How does an antibody grip a surface rich in positive charge and exposed loop backbone? That was the problem posed by this site on IscR, an HTH-type transcriptional regulator from Myxococcota. Its arginines and lysines have greasy stems and charged tips, and any polar group taken out of water needs a new partner. Everything that follows, structures and binding outcomes alike, was predicted by computer rather than measured.

The target sequence was: MRLSTKVRYGLRALTHVAYRGYASAHVIAEQQAIPSRYLEEIIGELRKAGLVVGKRGPRGGYRLAKPAAEIAVAEVISVLSTASTNDTGHPQDEITRLVEDSVDQRFESAVGELNLEQLIGEARERYRRQAADYVI

The starting antibody Fv was: VH: EVQLVQSGAEVKKPGSSVKVSCKASGGTFTHYYISWVRQAPGQGLEWMGVIDAKSGETNYAQKFQGRVTITADESTSTAYMELSSLRSEDTAVYYCAREDEFYPSGLFEYWGQGTLVTVSS VL: NFMLTQPHSVSESPGKTVTISCTRSSGSVGLEYYQWYQQRPGSAPTTVIYENDKRPSGVPDRFSGSIDSSSNSASLTISGLKTEDEADYYCQSYDFFIDVTVFGGGTKLTVL

The two are predicted to dock like this:
């Protein structure tokens, strides 16, 4: 199962500014391979949700609005899924609906406690272990 | 491999202007922020302003607003800092420093060698 | 605007450990990166710590950096002090809202 493109790009953008400090939209778009117009939409939604702040000027760009430890992954998914969801269909039978509900619930359970700092920290630890194993 | 080479020392009279150059080699000039930082004798580092080498947009420290002009010339990979209405307290070593636009932690990754500007009558 | 406050000077004996503080006057220390520069007389500054706790290639692992949210400060720690560590040290951060680079006042480290 893959997250929606919008959620994946939003997580890329947030991780970029969390790990590298602040960044311009141009830099985020180029380094994370996100189409510029789509990134503008995503950043707009993240700003509206209080997850990033932005400014103008020569070193203009975006940074986190609050520490990465205070940004829940579930919050990011909710912000970017709700705004773009165009699910007009409802399953016609109860069994299919309950199957969908079960998948959604397990997904929410898996990500419900994670914050951005934990994910970045885990990624750094995995990278360090992989680098050490490769050298040895 | 990446170098910032600045113009030579200058002696100026009060009320005149000075223009210091900073030539970058190695890497792409339009992917950097160039800042100017000065240091008076026995004093700390003082940030003066920044230019986005790509757009030419600038921002200056309030203390220098109205006296400093920072420019960049892409064709020569050179940034310039001009300080006008010089006073004796402007005697300092002037550094250019480079931030990477693609890794903008605020780090001045490369520094020029410094240019001594002496303002005396 | 915020300011970065460093002690004017610190001293310690060879082989010992010193910590240089860099206290942010307002806003959270955790939202911006902190750099540390070493400067010897007559030379341009050189980076010893960037992005709070990273060392450039060639900087010994006895140099370390940290952030402390409770004191709203960044710190440079130098263990196993050597006489060659005697220099001025500057912390640096960035005021995002007004697009201004901020230096601490500098700390003269003496190794006695």
């Amino acid at each position: 199962m893959r997250l929606s493109t919008k959620v994946r790009y939003g997580l890329r953008a947030l991780t970029h500014v969390a790990y590298r400090g602040y960044a311009s939209a141009h830099v985020i778009a180029e380094q994370q391979a996100i189409p510029s117009r789509y990134l503008e939409e995503i950043i707009g939604e993240l700003r509206k949700a209080g997850l990033v702040v932005g400014k103008r000027g020569p070193r203009g760009g975006y940074r986190l609005a609050k520490p990465a430890a205070e940004i829940a992954v579930a919050e990011v998914i909710s912000v970017l899924s709700t705004a773009s969801t165009n699910d007009t269909g409802h399953p016609q039978d109860e069994i299919t609906r309950l199957v969908e509900d079960s998948v959604d619930q397990r997904f929410e359970s898996a990500v419900g406690e994670l914050n951005l700092e934990q994910l970045i920290g885990e990624a750094r630890e995995r990278y360090r272990r992989q680098a050490a194993d490769y050298v040895i | 491999e990446v170098q910032l080479v600045q113009s030579g020392a200058e002696v100026k009279k009060p009320g005149s202007s000075v223009k210091v150059s900073c030539k970058a080699s190695g890497g792409t000039f339009t992917h950097y922020y160039i800042s100017w930082v000065r240091q008076a004798p026995g004093q700390g580092l003082e940030w003066m302003g920044v230019i986005d080498a790509k757009s030419g947009e600038t921002n200056y420290a309030q203390k220098f607003q109205g006296r400093v002009t920072i420019t960049a010339d892409e064709s020569t990979s050179t940034a310039y800092m001009e300080l006008s209405s010089l006073r004796s307290e402007d005697t300092a070593v002037y550094y250019c420093a480079r931030e990477d636009e693609f890794y903008p932690s605020g780090l001045f990754e490369y520094w020029g060698q410094g240019t001594l500007v002496t303002v005396s009558s | 605007n915020f300011m970065l406050t460093q002690p004017h000077s610190v001293s310690e004996s060879p082989g010992k450990t010193v910590t240089i503080s860099c206290t942010r006057s307002s806003g959270s220390v955790g939202l911006e990166y902190y750099q540390w520069y070493q400067q010897r007389p007559g030379s341009a500054p050189t980076t010893v710590i960037y992005e709070n706790d990273k060392r450039p290639s060639g900087v010994p692992d006895r140099f370390s950096g940290s952030i402390d949210s409770s004191s709203n400060s960044a710190s440079l720690t130098i263990s196993g002090l050597k006489t060659e560590d005697e220099a001025d040290y500057y912390c640096q951060s960035y005021d995002f809202f007004i697009d201004v680079t901020v230096f601490g006042g500098g700390t003269k480290l003496t190794v006695l």

Antibody residues carry HC or LC for the heavy or light chain, and residues without a prefix belong to the target. Numbering is sequential along each chain.

In the starting model, the two chains met around target R59, which formed salt bridges with HC E99 and LC D99. The light chain's third loop, CDR-L3, lay against Y22, K55 and R63, while CDR-H3 reached toward R20 and V27. Each mutant was compared with the baseline, meaning the best design up to that point.

## HC F102→D

With HC F102→D, the antibody was predicted to rank alongside the baseline as a binder. This CDR-H3 phenylalanine had rested against V27, E30 and Q31 on a target helix, whereas aspartate only grazed V27 and Q31. Apparently the ring's contacts were worth little, and the baseline stayed unchanged.

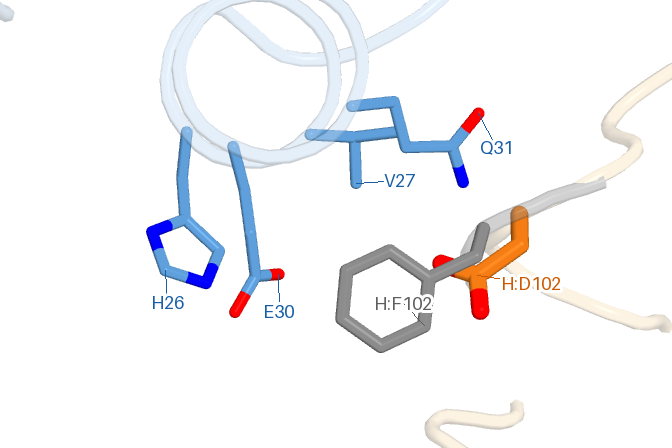
HC F102→D is shown beside V27, E30 and Q31, with the old side chain gray, the new one orange and target residues blue. Here and below, any dashes link polar atoms that lie close in one sampled model; the description keeps to bonds found in a majority of the models.

## LC F96→D

Now, when it came to LC F96→D, predicted binding got worse. This phenylalanine, in CDR-L3, had nestled among Y22, V53, G54, K55, G61, Y62 and R63. The mutant could not be placed reliably on the target, but a small charged group was plausibly a poor replacement for a broad nonpolar ring. The edit was dropped.

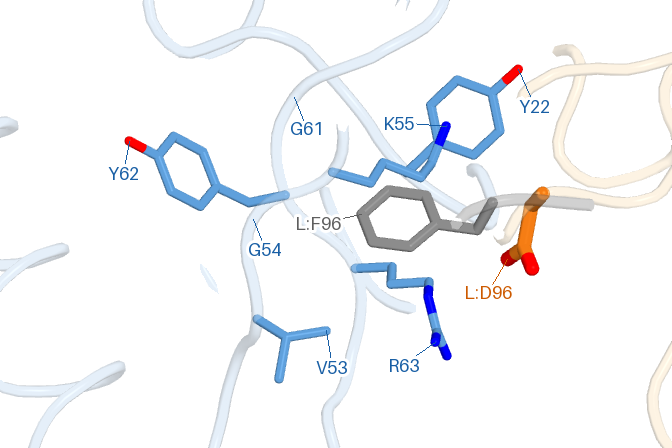
LC F96→D is shown with target Y22, V53, K55, Y62 and R63.

## LC F96→H

The LC F96→H mutant was predicted to bind less avidly than the baseline. Histidine offered a flat ring for the same patch around Y22 and Y62, yet no dependable arrangement of the complex emerged. A smaller, more polar ring seemed insufficient, so phenylalanine stayed.

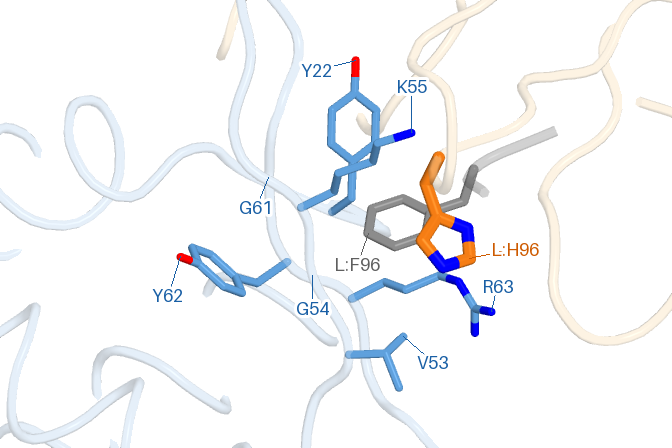
LC F96→H is shown among target Y22, K55, G61, Y62 and R63.

## LC Y94→W

Against the target, LC Y94→W made for an essentially unchanged binder in the prediction. The CDR-L3 tyrosine had touched Y22, K55 and R59, with a hydrogen bond to K55. Tryptophan kept only Y22 and R59. Elsewhere, LC D99 gained a hydrogen bond to the R59 backbone, while LC Y33 lost its bond to the Y19 backbone. Gains and losses may have cancelled, and the edit was not kept.

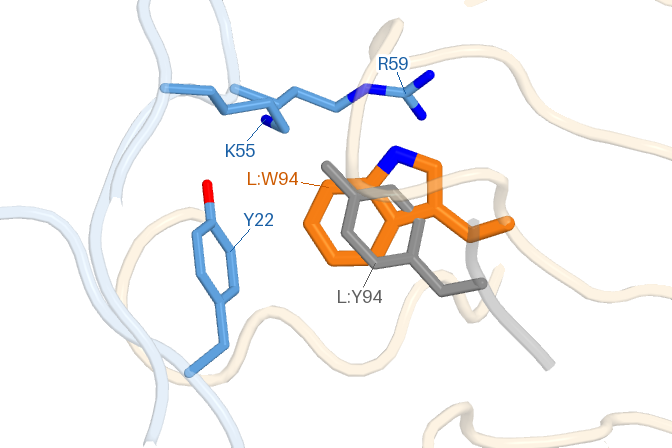
LC Y94→W is shown with target Y22, K55 and R59.

## LC Y94→L

Following LC Y94→L, the antibody was predicted to bind more strongly. Leucine gave up the tyrosine's contacts with K55 and R59 and leaned on Y22 alone. LC D99 again gained a hydrogen bond to the R59 backbone, this time with no loss at LC Y33. Perhaps a compact nonpolar side chain covered Y22 without crowding its neighbours. This mutant became the baseline.

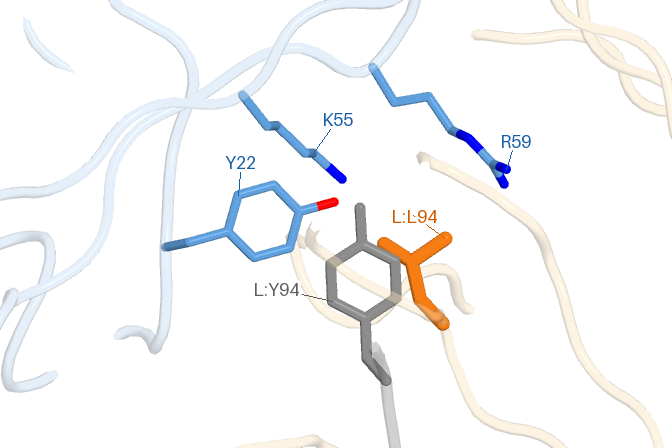
LC Y94→L is shown with target Y22, K55 and R59.

## HC P104→E and HC S105→F

With HC P104→E and HC S105→F, the antibody was expected to rank below the baseline. In CDR-H3, the proline had lain against Y22, while the serine had made no lasting target contact. The mutant's placement was too uncertain to explain the decline, and neither edit could be blamed alone. Both were discarded.

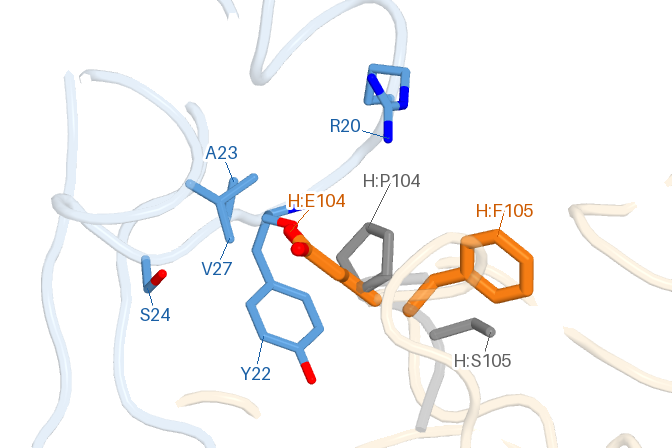
HC P104→E and HC S105→F are shown near target R20, Y22, A23 and V27.

## LC F96→M

When it came to LC F96→M, modelled binding got far worse. Phenylalanine had filled its patch between Y22 and R63, and in this baseline its backbone also hydrogen-bonded to K55. Methionine yielded no trustworthy docking geometry. Being greasy was apparently not enough without the ring's flat, rigid shape, and the edit was rejected.

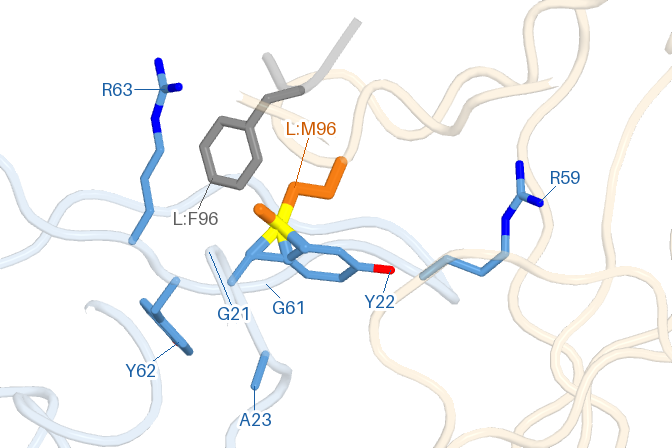
LC F96→M is shown with target Y22, R59, G61, Y62 and R63.

## HC E57→N

The HC E57→N mutant was expected to bind about as well as the baseline. The CDR-H2 glutamate had touched target G57 and P58, and asparagine retained P58. The acid had formed no salt bridge with the target, which may be why its charge was dispensable. The baseline stood.

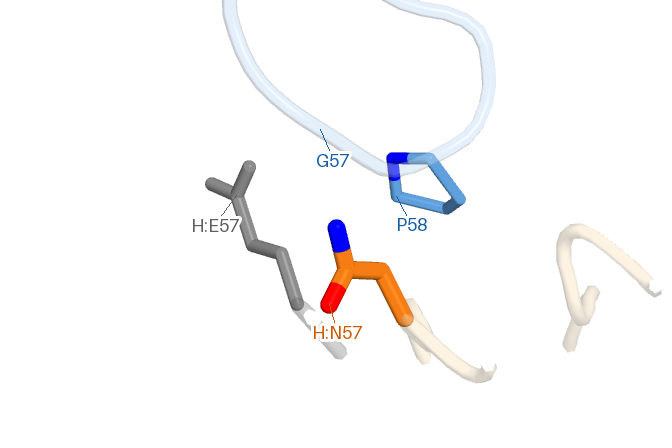
HC E57→N is shown beside target G57 and P58.

## HC T58→D

HC T58→D made for a binder of much the same predicted strength. Both threonine and aspartate merely brushed target P58, so this CDR-H2 position seemed too peripheral for the swap to matter. Threonine was retained.

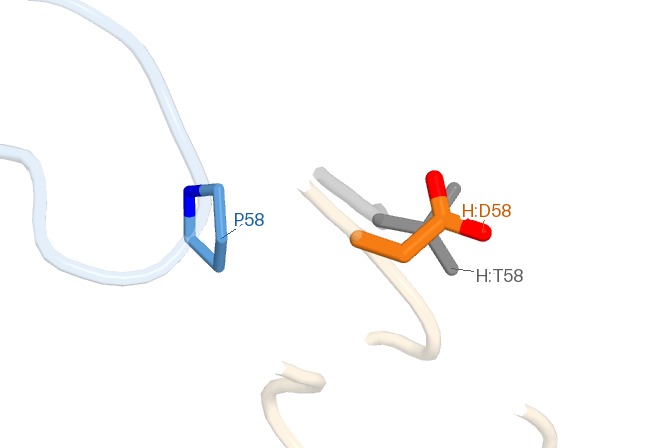
HC T58→D is shown beside target P58.

## HC P104→G

Following HC P104→G, the antibody was expected to bind far more strongly. Where proline had simply pressed against Y22, glycine formed backbone-to-backbone hydrogen bonds with R20 and Y22. LC L31 also picked up contact with R63, although LC K54 came close to the like charge of R124.

Why would losing a side chain help? Proline has no amide hydrogen to donate, and its ring restricts the backbone. Glycine restores that donor and allows unusual angles, which probably let CDR-H3 pair directly with the target loop. This mutant became the baseline.

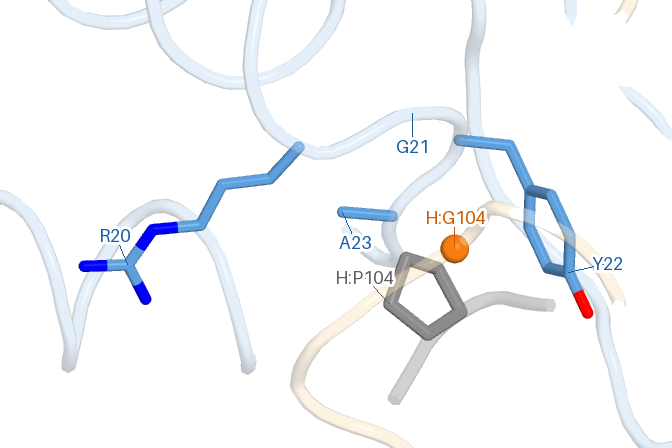
HC P104→G is shown with target R20, G21, Y22 and A23.

## LC Y33→H and LC F97→D

With LC Y33→H and LC F97→D, the antibody was predicted to rank above the baseline. In CDR-L1, the tyrosine had hydrogen-bonded to the backbone of A18 and Y19; histidine kept the A18 bond and the contact with G21. In CDR-L3, aspartate traded phenylalanine's contact with V53 for a salt bridge to R63.

Nearby, LC D53 gained a salt bridge to R124, and LC K54 left that arginine to settle against Y19. LC L31 lost touch with R63, as did LC F96 with V53. Better charge pairing may have outweighed those losses, though this mutant alone could not divide the credit. Both edits entered the baseline.

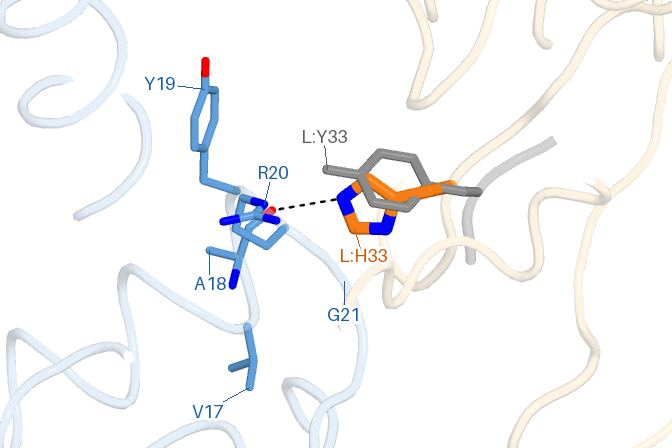
LC Y33→H is shown with target A18, Y19, R20 and G21.

## LC H33→Y

Now, for the reversal LC H33→Y, predicted binding got worse. Tyrosine hydrogen-bonded to the backbone of Y19 instead of A18 and spread across Y19, R20 and G21. LC K54 lost its hold on Y19, while LC F96 gained contact with G54. Because LC D97 stayed in place, this comparison showed that histidine itself was preferred in this setting, perhaps because it left room for LC K54. Histidine was kept.

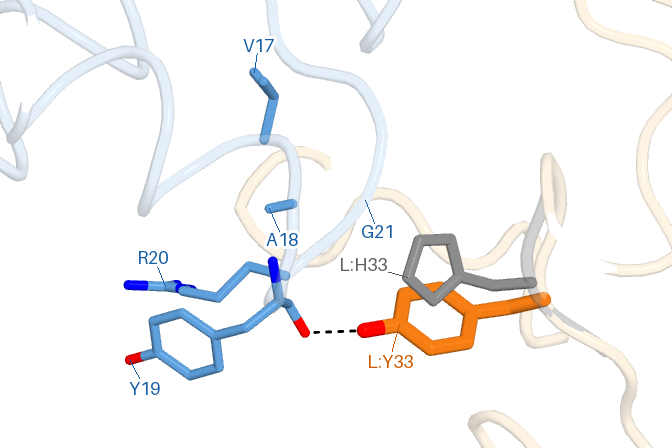
LC H33→Y is shown with target A18, Y19, R20 and G21.

## HC Y33→M and HC G106→I

The mutant carrying HC Y33→M and HC G106→I was predicted to bind less avidly than the baseline. In CDR-H1, methionine preserved contact with P58 and R59 but lacked the tyrosine's hydrogen bond to the P58 backbone. In CDR-H3, isoleucine reached Y22 and R59, where glycine had only skimmed Y22.

HC W47 and LC H33 also gained contacts, while LC F96 lost its backbone hydrogen bond to K55. The additions may not have repaid the lost bonds, but the two edits were never separated. Neither was carried forward.

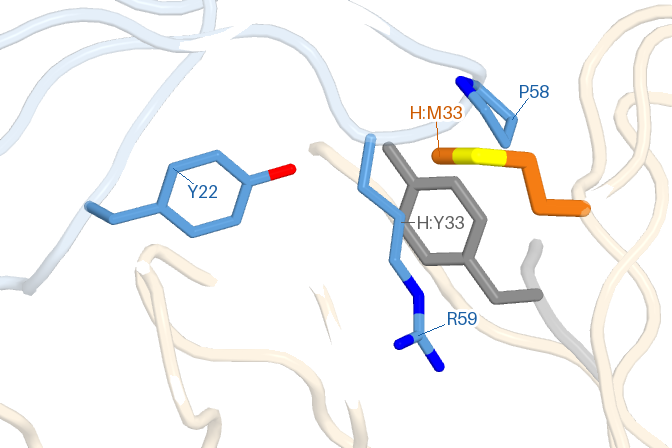
HC Y33→M is shown with target Y22, P58 and R59.

## LC K54→Y and LC F96→D

Against the target, LC K54→Y with LC F96→D made for a far worse predicted binder. The new CDR-L2 tyrosine lay against R124 and hydrogen-bonded to it, replacing the lysine's contact with Y19. The aspartate still touched K55 and even formed a salt bridge with R63, but it gave up Y22, G61, Y62 and the backbone bond to K55. Contacts also shifted at HC F102 and LC D99.

Losing the phenylalanine was the natural suspect, since that edit had already hurt by itself, although the tyrosine's share remained unknown. Both edits were dropped.

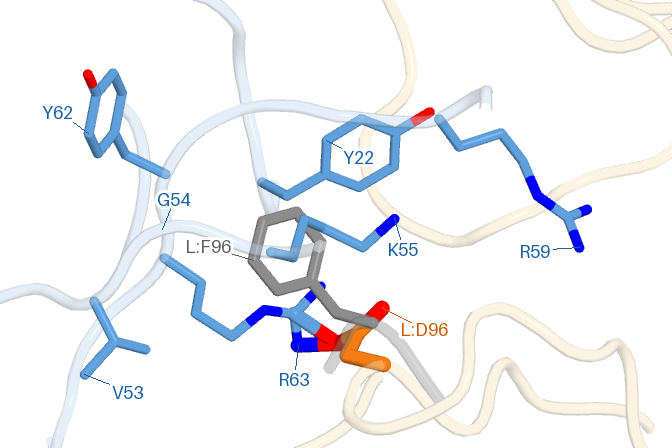
LC F96→D is shown with target Y22, K55, R59, Y62 and R63.

## LC L94→Q

Following LC L94→Q, the antibody was computed to bind more weakly. Glutamine kept the Y22 contact and added a hydrogen bond to K55. However, LC F96 lost its own backbone bond to K55, and LC H33 let go of A18 and G21. Extra packing by LC L31 and LC F96 evidently did not compensate. A polar side chain here may have competed for K55, and leucine stayed.

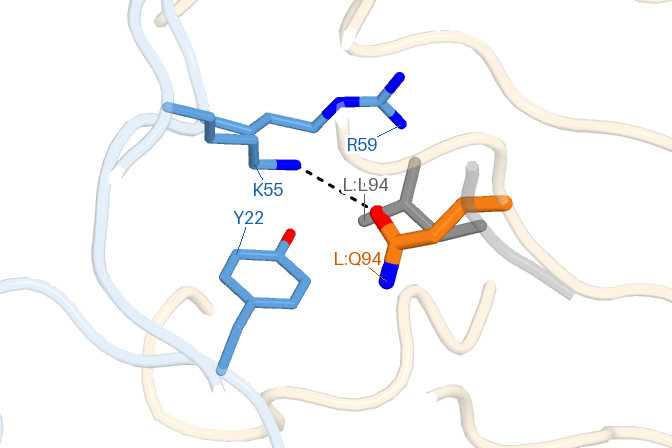
LC L94→Q is shown with target Y22, K55 and R59.

## LC L31→Q

With LC L31→Q, the antibody was predicted to rank far below the baseline. This CDR-L1 leucine had sat against K66 and P67, whereas glutamine found no stable contact. The salt bridge from LC E32 to R63 also disappeared, as did the packing of LC D99 against K55. Leucine may have been a nonpolar anchor that held its neighbour in position. The edit was rejected.

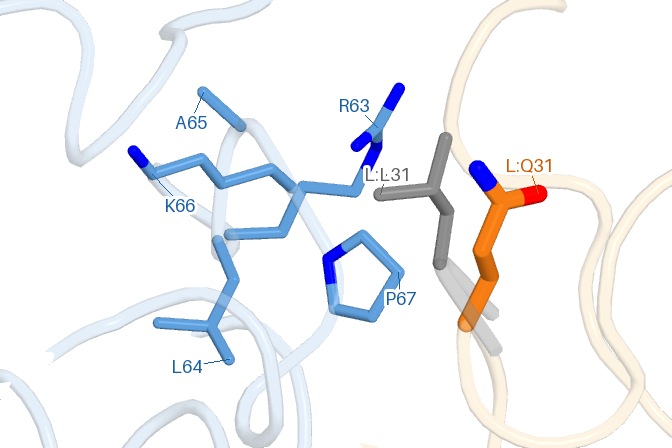
LC L31→Q is shown with target R63, K66 and P67.

## The design that emerged

The best design overall combined HC P104→G with LC Y33→H, LC Y94→L and LC F97→D. It was predicted to bind far better than the starting antibody, with moderate confidence in the modelled interface.

Its sequence was: VH: EVQLVQSGAEVKKPGSSVKVSCKASGGTFTHYYISWVRQAPGQGLEWMGVIDAKSGETNYAQKFQGRVTITADESTSTAYMELSSLRSEDTAVYYCAREDEFYGSGLFEYWGQGTLVTVSS VL: NFMLTQPHSVSESPGKTVTISCTRSSGSVGLEHYQWYQQRPGSAPTTVIYENDKRPSGVPDRFSGSIDSSSNSASLTISGLKTEDEADYYCQSLDFDIDVTVFGGGTKLTVL

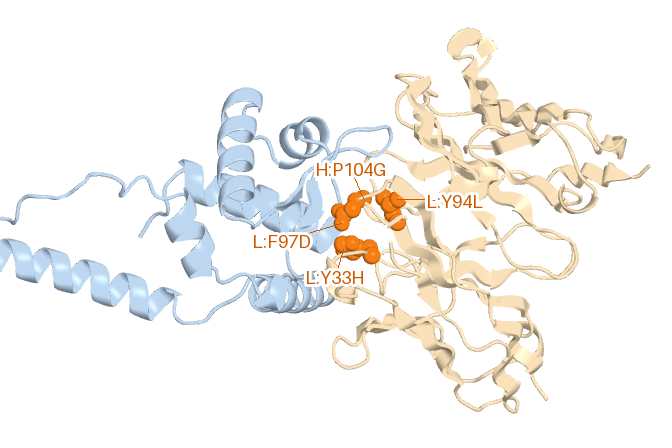
The whole final complex is shown with the target pale blue, the antibody pale orange and side chains that differ from the start as orange spheres.

So what did this target want from a binder? The predictions favored well-fitted nonpolar side chains: phenylalanine at LC 96 against Y22 and the G61 to R63 stretch, leucine at LC 31 against K66 and P67, and a compact leucine at LC 94 beside Y22. They also favored reaching the target's backbone, through glycine at HC 104, histidine at LC 33 and, less certainly, tyrosine at HC 33.

Around these positions, acids answered the target's positive charges. HC E99 and LC D99 paired with R59, LC D99 also with K55, LC E32 and LC D97 with R63, and LC D53 with R124, although none of these acids was tested alone. HC 57, HC 58 and HC 102 tolerated the edits tried there.

The predictions argued against replacing LC F96, even with histidine or methionine, against putting polar glutamine in place of either leucine, and against proline at HC 104. Above all, they favored fit over bulk: at LC 33, LC 94 and HC 104, a smaller residue did better than the original.